# Minibinder variants against an Actinomycetes sensor histidine kinase

Target, a sensor histidine kinase from Actinomycetes: MRIDLDESVTDGAKAPGATGRTAYRVVQEALTNARKHAPGQPVTITVHGAPGAGLTVEVTNPVPEGTRPRVPGGELGLIGLQERAALVGGALTYGRHGQTHRVQARLPWPA

Starting binder: PSRAWRAFREFFDSLDLLSGPFRVVVQVRPDEVEVEFYRVSPDGSVEELLERVREPLREFERELQ

Predicted structure:
């Protein structure tokens, strides 16, 4: 089953377009960082949203016990994405919560 | 190119065509990636699995620069 309705080629460059591109970049960068800092660990990405409710991207990976905290400055790509998220009216946070590293972006999706 | 990245990209390029809430879950495992696209209720419960894509991790990682 596919949800690929080919009306995506229309000129609908509203917030969903910029939001979609930003979400894609968040996934790419968060994955790159997860693979670099926790090689071999599984990564989970969850994206959810709706018109009027916004779009949330979350990337998580386990941090095995005894793993050193991430080195400051090692996530420069995420810092750049924080700035880009803010420019489109959203936000991006990242950090360790217990034994899980989490990147979360919340992006606008007007009704 | 990666089928998972293509499905993921096409989904986000088509967000303006969605009429209701959705959830996408990507699971990156040591040897494979699985992407599932769901229609969900406003409270977040799953109403329908719309599409599932699985591919070897090697194919998925080729597009991570």
């Amino acid at each position: 089953m596919r949800i690929d309705l080919d009306e995506s080629v229309t000129d609908g460059a509203k917030a969903p377009g910029a939001t979609g591109r930003t979400a894609y970049r968040v996934v790419q960068e968060a994955l790159t960082n997860a693979r670099k800092h926790a090689p071999g660990q599984p990564v989970t990405i969850t994206v959810h949203g709706a018109p009027g409710a916004g779009l949330t991207v979350e990337v998580t990976n386990p941090v095995p016990e005894g793993t050193r905290p991430r080195v400051p400055g090692g996530e420069l790509g995420l810092i750049g994405l924080q700035e880009r998220a803010a420019l489109v009216g959203g936000a991006l946070t990242y950090g360790r919560h217990g034994q899980t590293h989490r990147v979360q972006a919340r992006l606008p999706w007007p009704a | 190119p990666s089928r998972a990245w293509r499905a993921f990209r096409e989904f986000f390029d088509s967000l303006d065509l969605l009429s209701g809430p959705f959830r996408v879950v990507v699971q990156v495992r040591p040897d494979e990636v699985e992407v599932e696209f769901y229609r969900v209720s406003p409270d977040g419960s799953v109403e329908e699995l719309l599409e599932r894509v699985r591919e070897p991790l090697r194919e998925f990682e080729r597009e991570l620069q």

All structures and changes in binding described here were computed, not measured.

## 1. L17E/F22V

L17E/F22V ranked worse than the starting design, which served as the first reference. Binder L17, in helix 1, had only grazed target L5 and E7, and glutamate made no lasting contact. In strand 1, F22 had rested against target V47, H48, G49, L55 and W109. Valine lost that packing, and its backbone hydrogen bond went to V47 instead of G49 as the binder repositioned. Neither edit could be blamed from this variant alone.

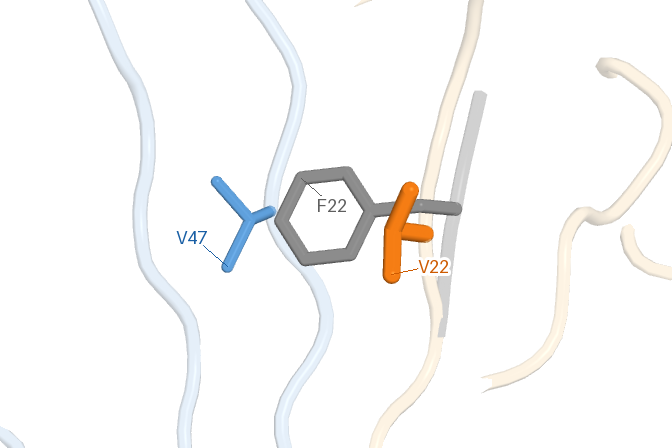
F22V near target V47, with the old binder overlaid on the new pose (old side chain gray, new orange, target residues blue). Only one of the repeated predictions is pictured each time, with dashes for its possible hydrogen bonds; the description keeps to bonds found in a majority of the models.

## 2. L17E/S19K

L17E/S19K was a poorer predicted binder than the reference. Neither serine nor lysine at binder loop position 19 held a target contact, and neither did E17. Binder R23 lost its packing against target H48, but the contacts offered no clear explanation.

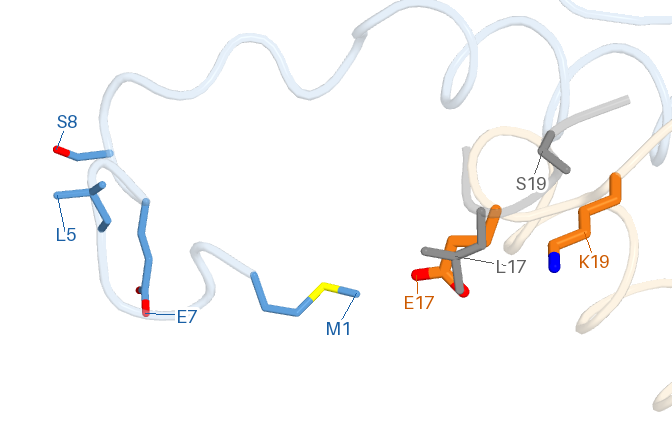
L17E/S19K with target M1, L5, E7 and S8.

## 3. L17E

L17E alone left the ranking essentially unchanged and was not kept. Leucine's faint contact with target L5 and E7 appeared dispensable, which pointed to F22V and S19K as the liabilities in the preceding pairs.

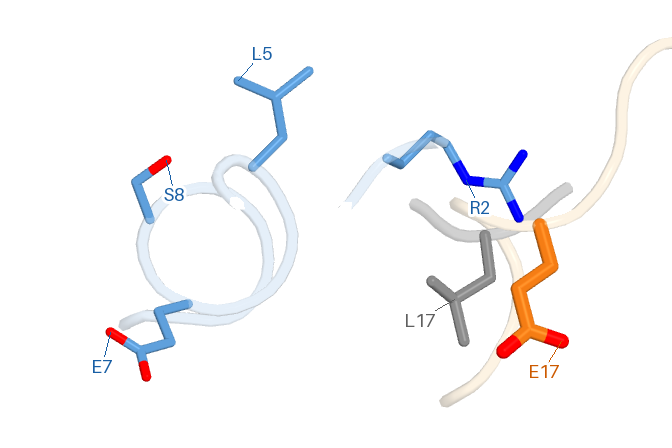
L17E with target R2, L5, E7 and S8.

## 4. F8W/V24Y

F8W/V24Y was predicted to destabilize the complex. In binder helix 1, W8 kept phenylalanine's contacts with target Y24, V27 and V47 and also reached I45. The tyrosine in strand 1 preserved the backbone bond to target V47. However, binder R9 lost its hydrogen bond and packing with target Y24. The added bulk may have disturbed the neighboring fit, though the edits were not separated.

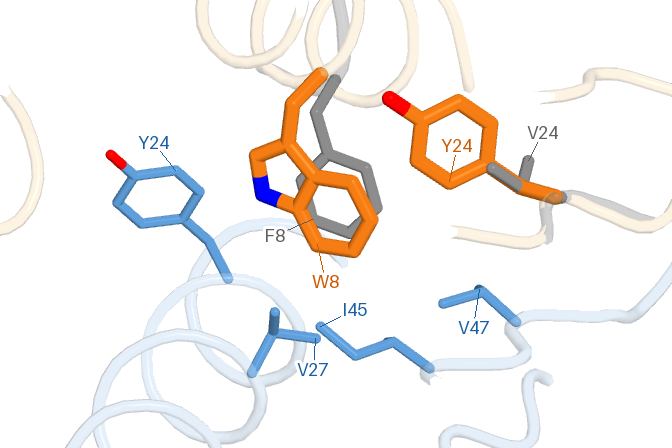
F8W/V24Y with target Y24, V27, I45 and V47.

## 5. F8L/L17E

F8L/L17E ranked better and became the reference. Binder L8 only brushed target Y24, giving up the ring's packing against Y24, V27 and V47. Further along helix 1, F12 gained contact with target Y24, and L15 with T19. Since L17E alone had been neutral, F8L was the likely source of the gain, perhaps because a smaller side chain let the helix settle against the target.

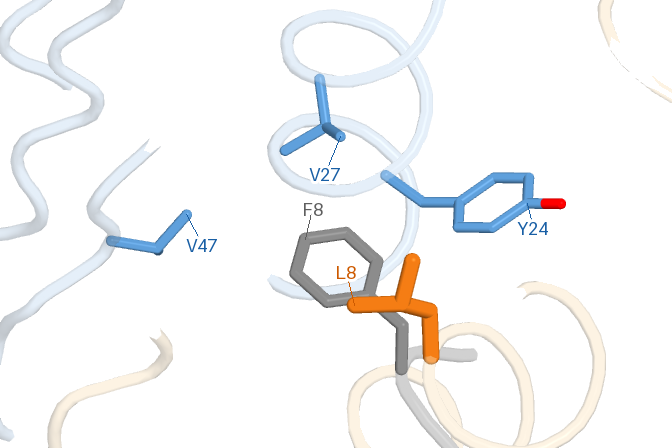
F8L with target Y24, V27 and V47.

## 6. R23H/V25M

R23H/V25M made no appreciable difference to predicted binding and was dropped. In binder strand 1, arginine's packing against target H48 gave way to light histidine contacts with T46, V47 and H48. Methionine lay against target T46 as valine had. Small gains and losses elsewhere brought no net benefit.

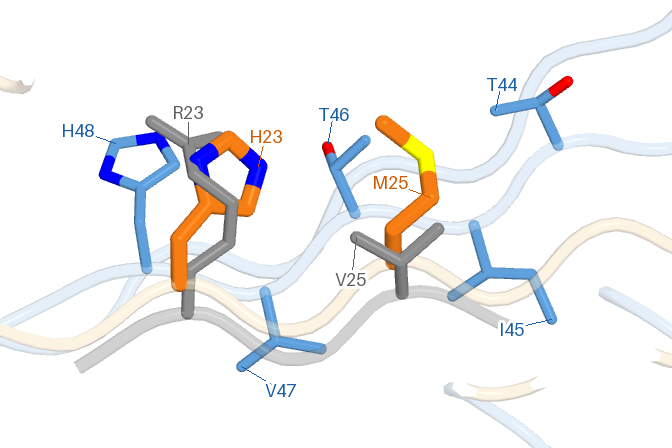
R23H/V25M with target T44, I45, T46, V47 and H48.

## 7. F22V

F22V was predicted to stabilize the complex and was carried into the reference. Binder V22 kept the backbone bond to target G49 and the contact with W109, while releasing V47, H48 and L55. Binder F12 now reached target V27 and L55, and V24 settled against V47.

Valine suits a β-strand, and its smaller size may have made room for F12. Variant 1 differed from this one only in having F8, so the benefit apparently depended on F8L.

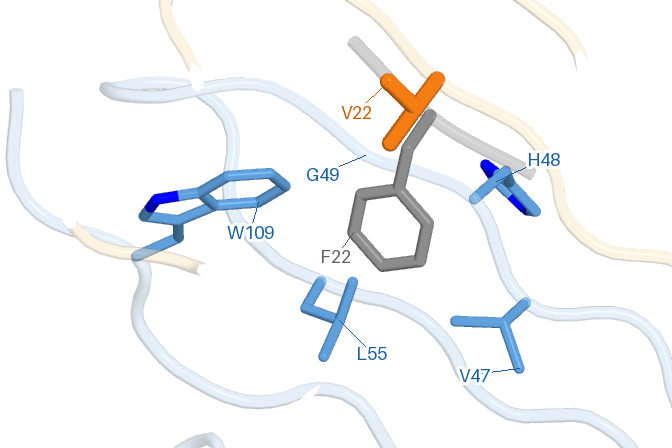
F22V with target V47, H48, G49, L55 and W109.

## 8. E47L

With E47L, the ranking stayed about level and the reference stood. This position in binder strand 3 had no persistent target contact with either residue, so the added hydrophobicity had no evident partner.

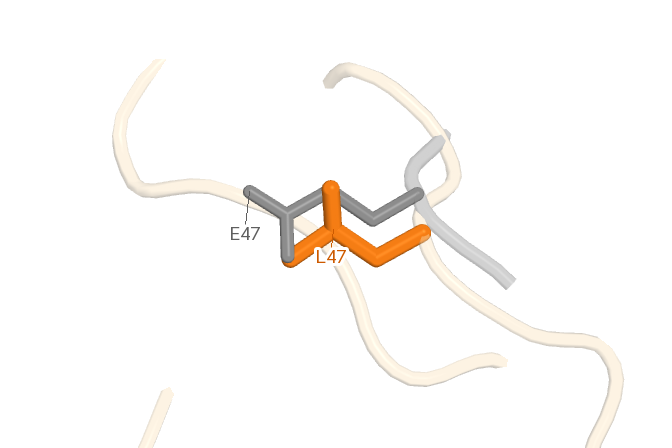
E47L, with no target residue close enough to draw.

## 9. E61L

E61L ranked far worse. Binder E61, in helix 2, had formed a salt bridge with target R35, whereas the uncharged leucine found no stable contact. The binder moved, W5 lost target Y24 and V27, and F12 lost L55. The charge pair probably helped hold the whole binder in position.

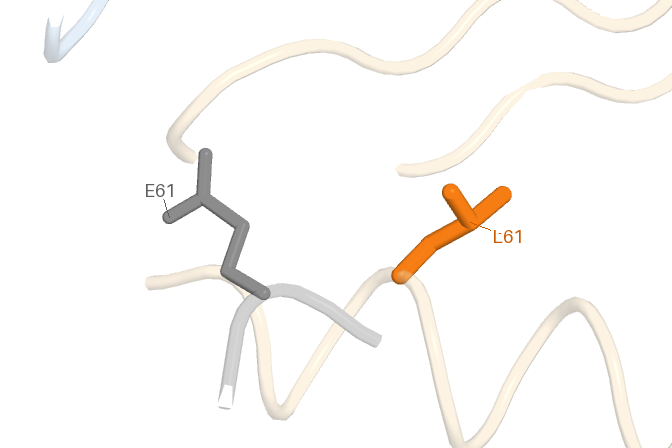
E61L, with the old binder overlaid on the new pose and no target residue close enough to draw.

## 10. S19K/E61L

S19K/E61L was a much poorer predicted binder. Binder K19 skimmed target P51 just as serine had. L61 now touched target V43, but the R35 salt bridge was gone and the binder was again displaced. The hydrophobic contact evidently did not make up for the charge pair. E61L alone had caused a large drop, leaving lysine's share unclear.

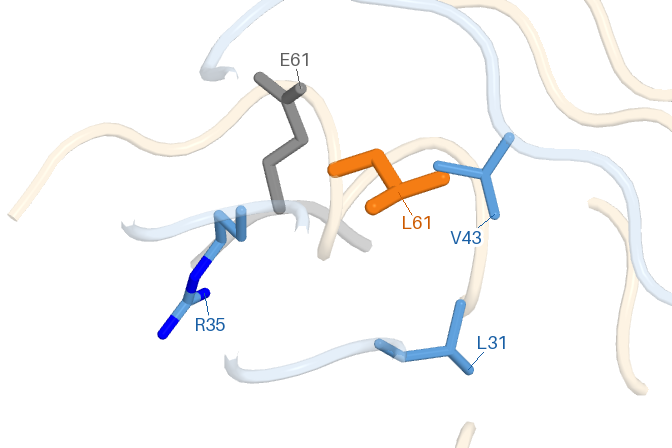
E61L near target L31, R35 and V43, with the old binder overlaid on the new pose.

## 11. R58E

R58E was predicted to be roughly neutral and was not adopted. Although close to E61 in binder helix 2, neither the arginine nor the glutamate engaged the target, which may explain why reversing the charge mattered so little.

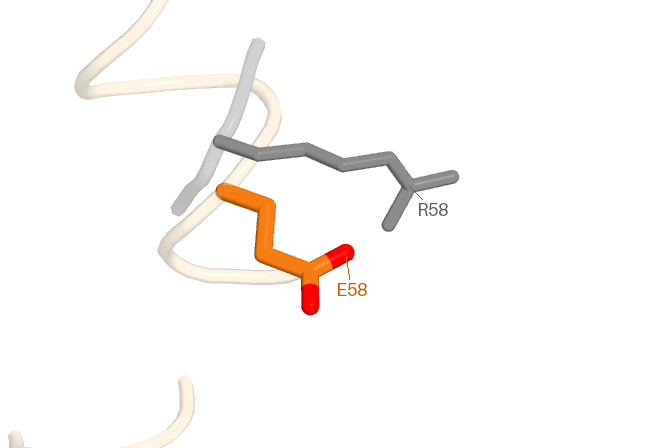
R58E, with no target residue close enough to draw.

## 12. F12Q

F12Q was predicted to destabilize the complex severely. From binder helix 1, F12 had spanned target helix residues G20, A23, Y24 and V27 and strand residues V47 and L55. Glutamine retained only G20 and Y24, and the binder changed position. A polar amide was probably a poor substitute for a ring in this largely hydrophobic groove.

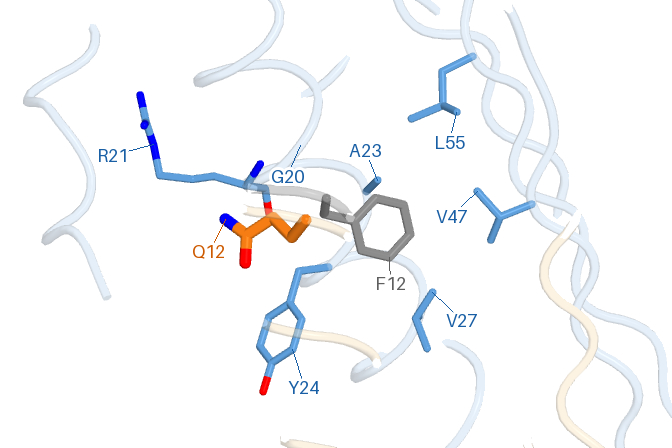
F12Q with target G20, R21, A23, Y24, V27, V47 and L55.

## 13. E51K

E51K ranked about the same as the reference, which was retained. This charge reversal in binder strand 3 involved no regular target contact before or after.

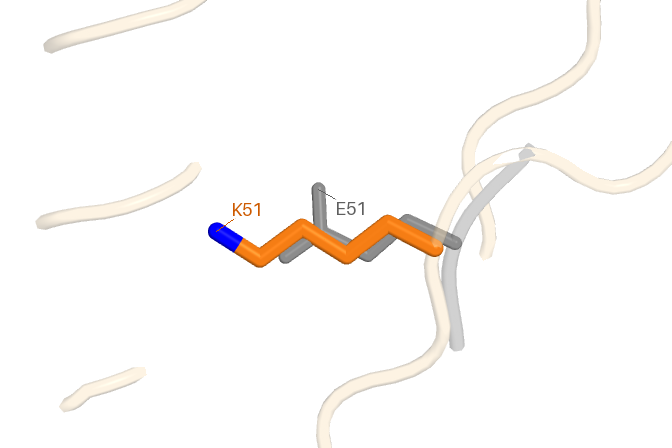
E51K, with no target residue close enough to draw.

## 14. Q27E

Predicted binding hardly changed with Q27E, and the edit was left out. In binder strand 1, glutamine had lightly touched target V43, while glutamate lay against T44 and hydrogen-bonded to it. The new bond may only have offset the cost of drawing a charged group away from water.

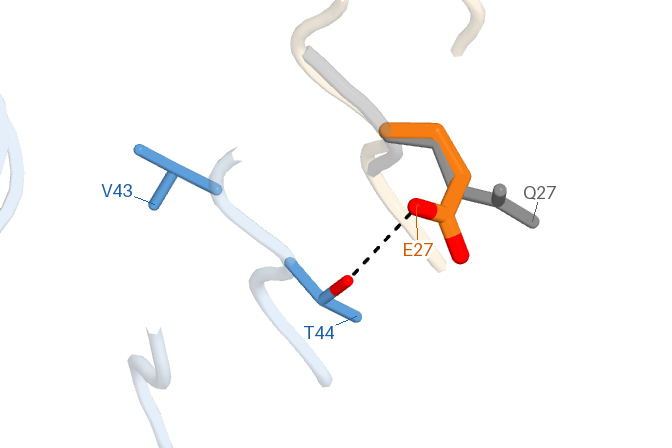
Q27E with target V43 and T44.

## 15. L18I/S19K

L18I/S19K ranked much worse. The binder loop kept its local contacts, with I18 against target W109 and K19 glancing off P51. Yet the binder shifted: W5 lost target V27, F12 lost L55, and P21 lost A50. Isoleucine's branching near the backbone or the replacement of serine may have altered the loop's shape, but neither edit was tested alone.

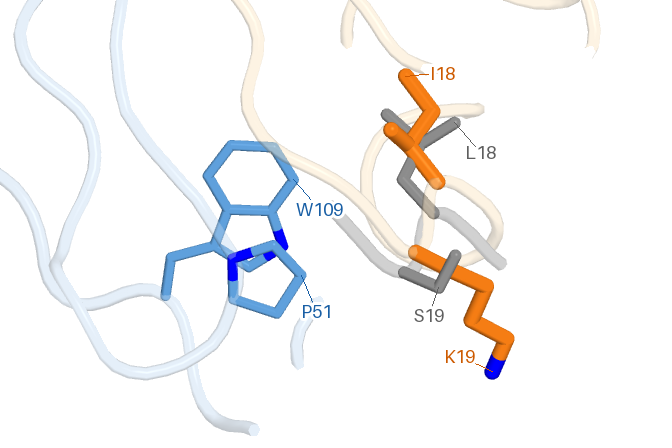
L18I/S19K with target P51 and W109.

## 16. L57V

L57V had little effect on the ranking and was not kept. Shortening this side chain in binder helix 2 removed a marginal contact with target R35, which seemed to contribute little.

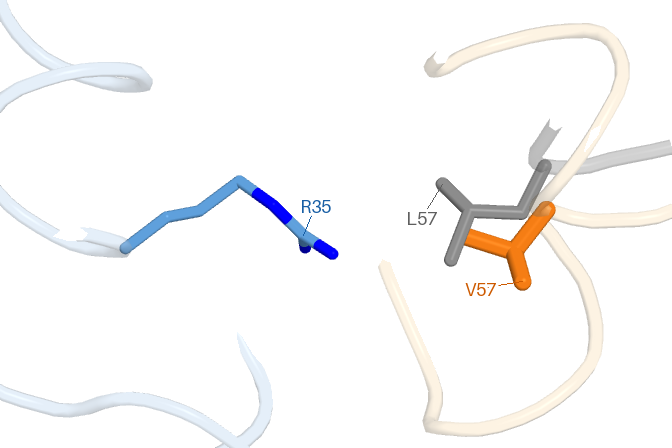
L57V with target R35.

## 17. V22I

V22I was a comparable predicted binder, so valine stayed. In binder strand 1, isoleucine preserved both the backbone bond to target G49 and the packing against W109. Either β-branched residue appeared to fit alongside L8.

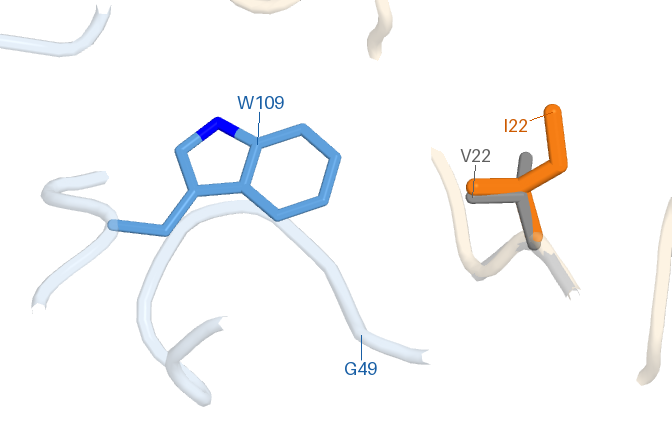
V22I with target G49 and W109.

## The best design and what the predictions favor

The best design was variant 7, carrying F8L/L17E/F22V. It ranked far better than the start, and its interface was predicted with confidence.

Final binder: PSRAWRALREFFDSLDELSGPVRVVVQVRPDEVEVEFYRVSPDGSVEELLERVREPLREFERELQ

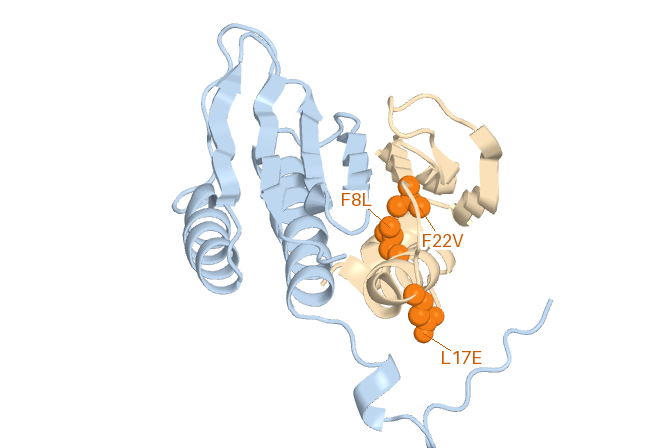
The final complex, with the target pale blue, the binder pale orange and the side chains changed by F8L/L17E/F22V as orange spheres.

The predictions favored a large hydrophobic ring at binder position 12, between the target's helix and sheet, and an acidic side chain at 61, facing target R35. Binder strand 1 paired with the target's sheet through backbone bonds from V22, V24, V26 and V28 to G49, V47, I45 and V43, respectively. Other modelled contacts were not tested individually: binder W5 covered target Y24, V27, Q28 and L31, R9 hydrogen-bonded to Y24, F60 and L64 met L31, and L15 and L18 met W109.

Around F12, moderate size was preferred: leucine at binder position 8 and, with that in place, valine or isoleucine at 22. Positions 17, 27, 47, 51, 57 and 58 tolerated the edits tried. The predictions argued against a polar residue at 12, losing the charge at 61, enlarging 8 and 24 together, and shrinking 22 while F8 remained. They also disfavored lysine at 19, which appeared only in poorer variants, though always with another edit.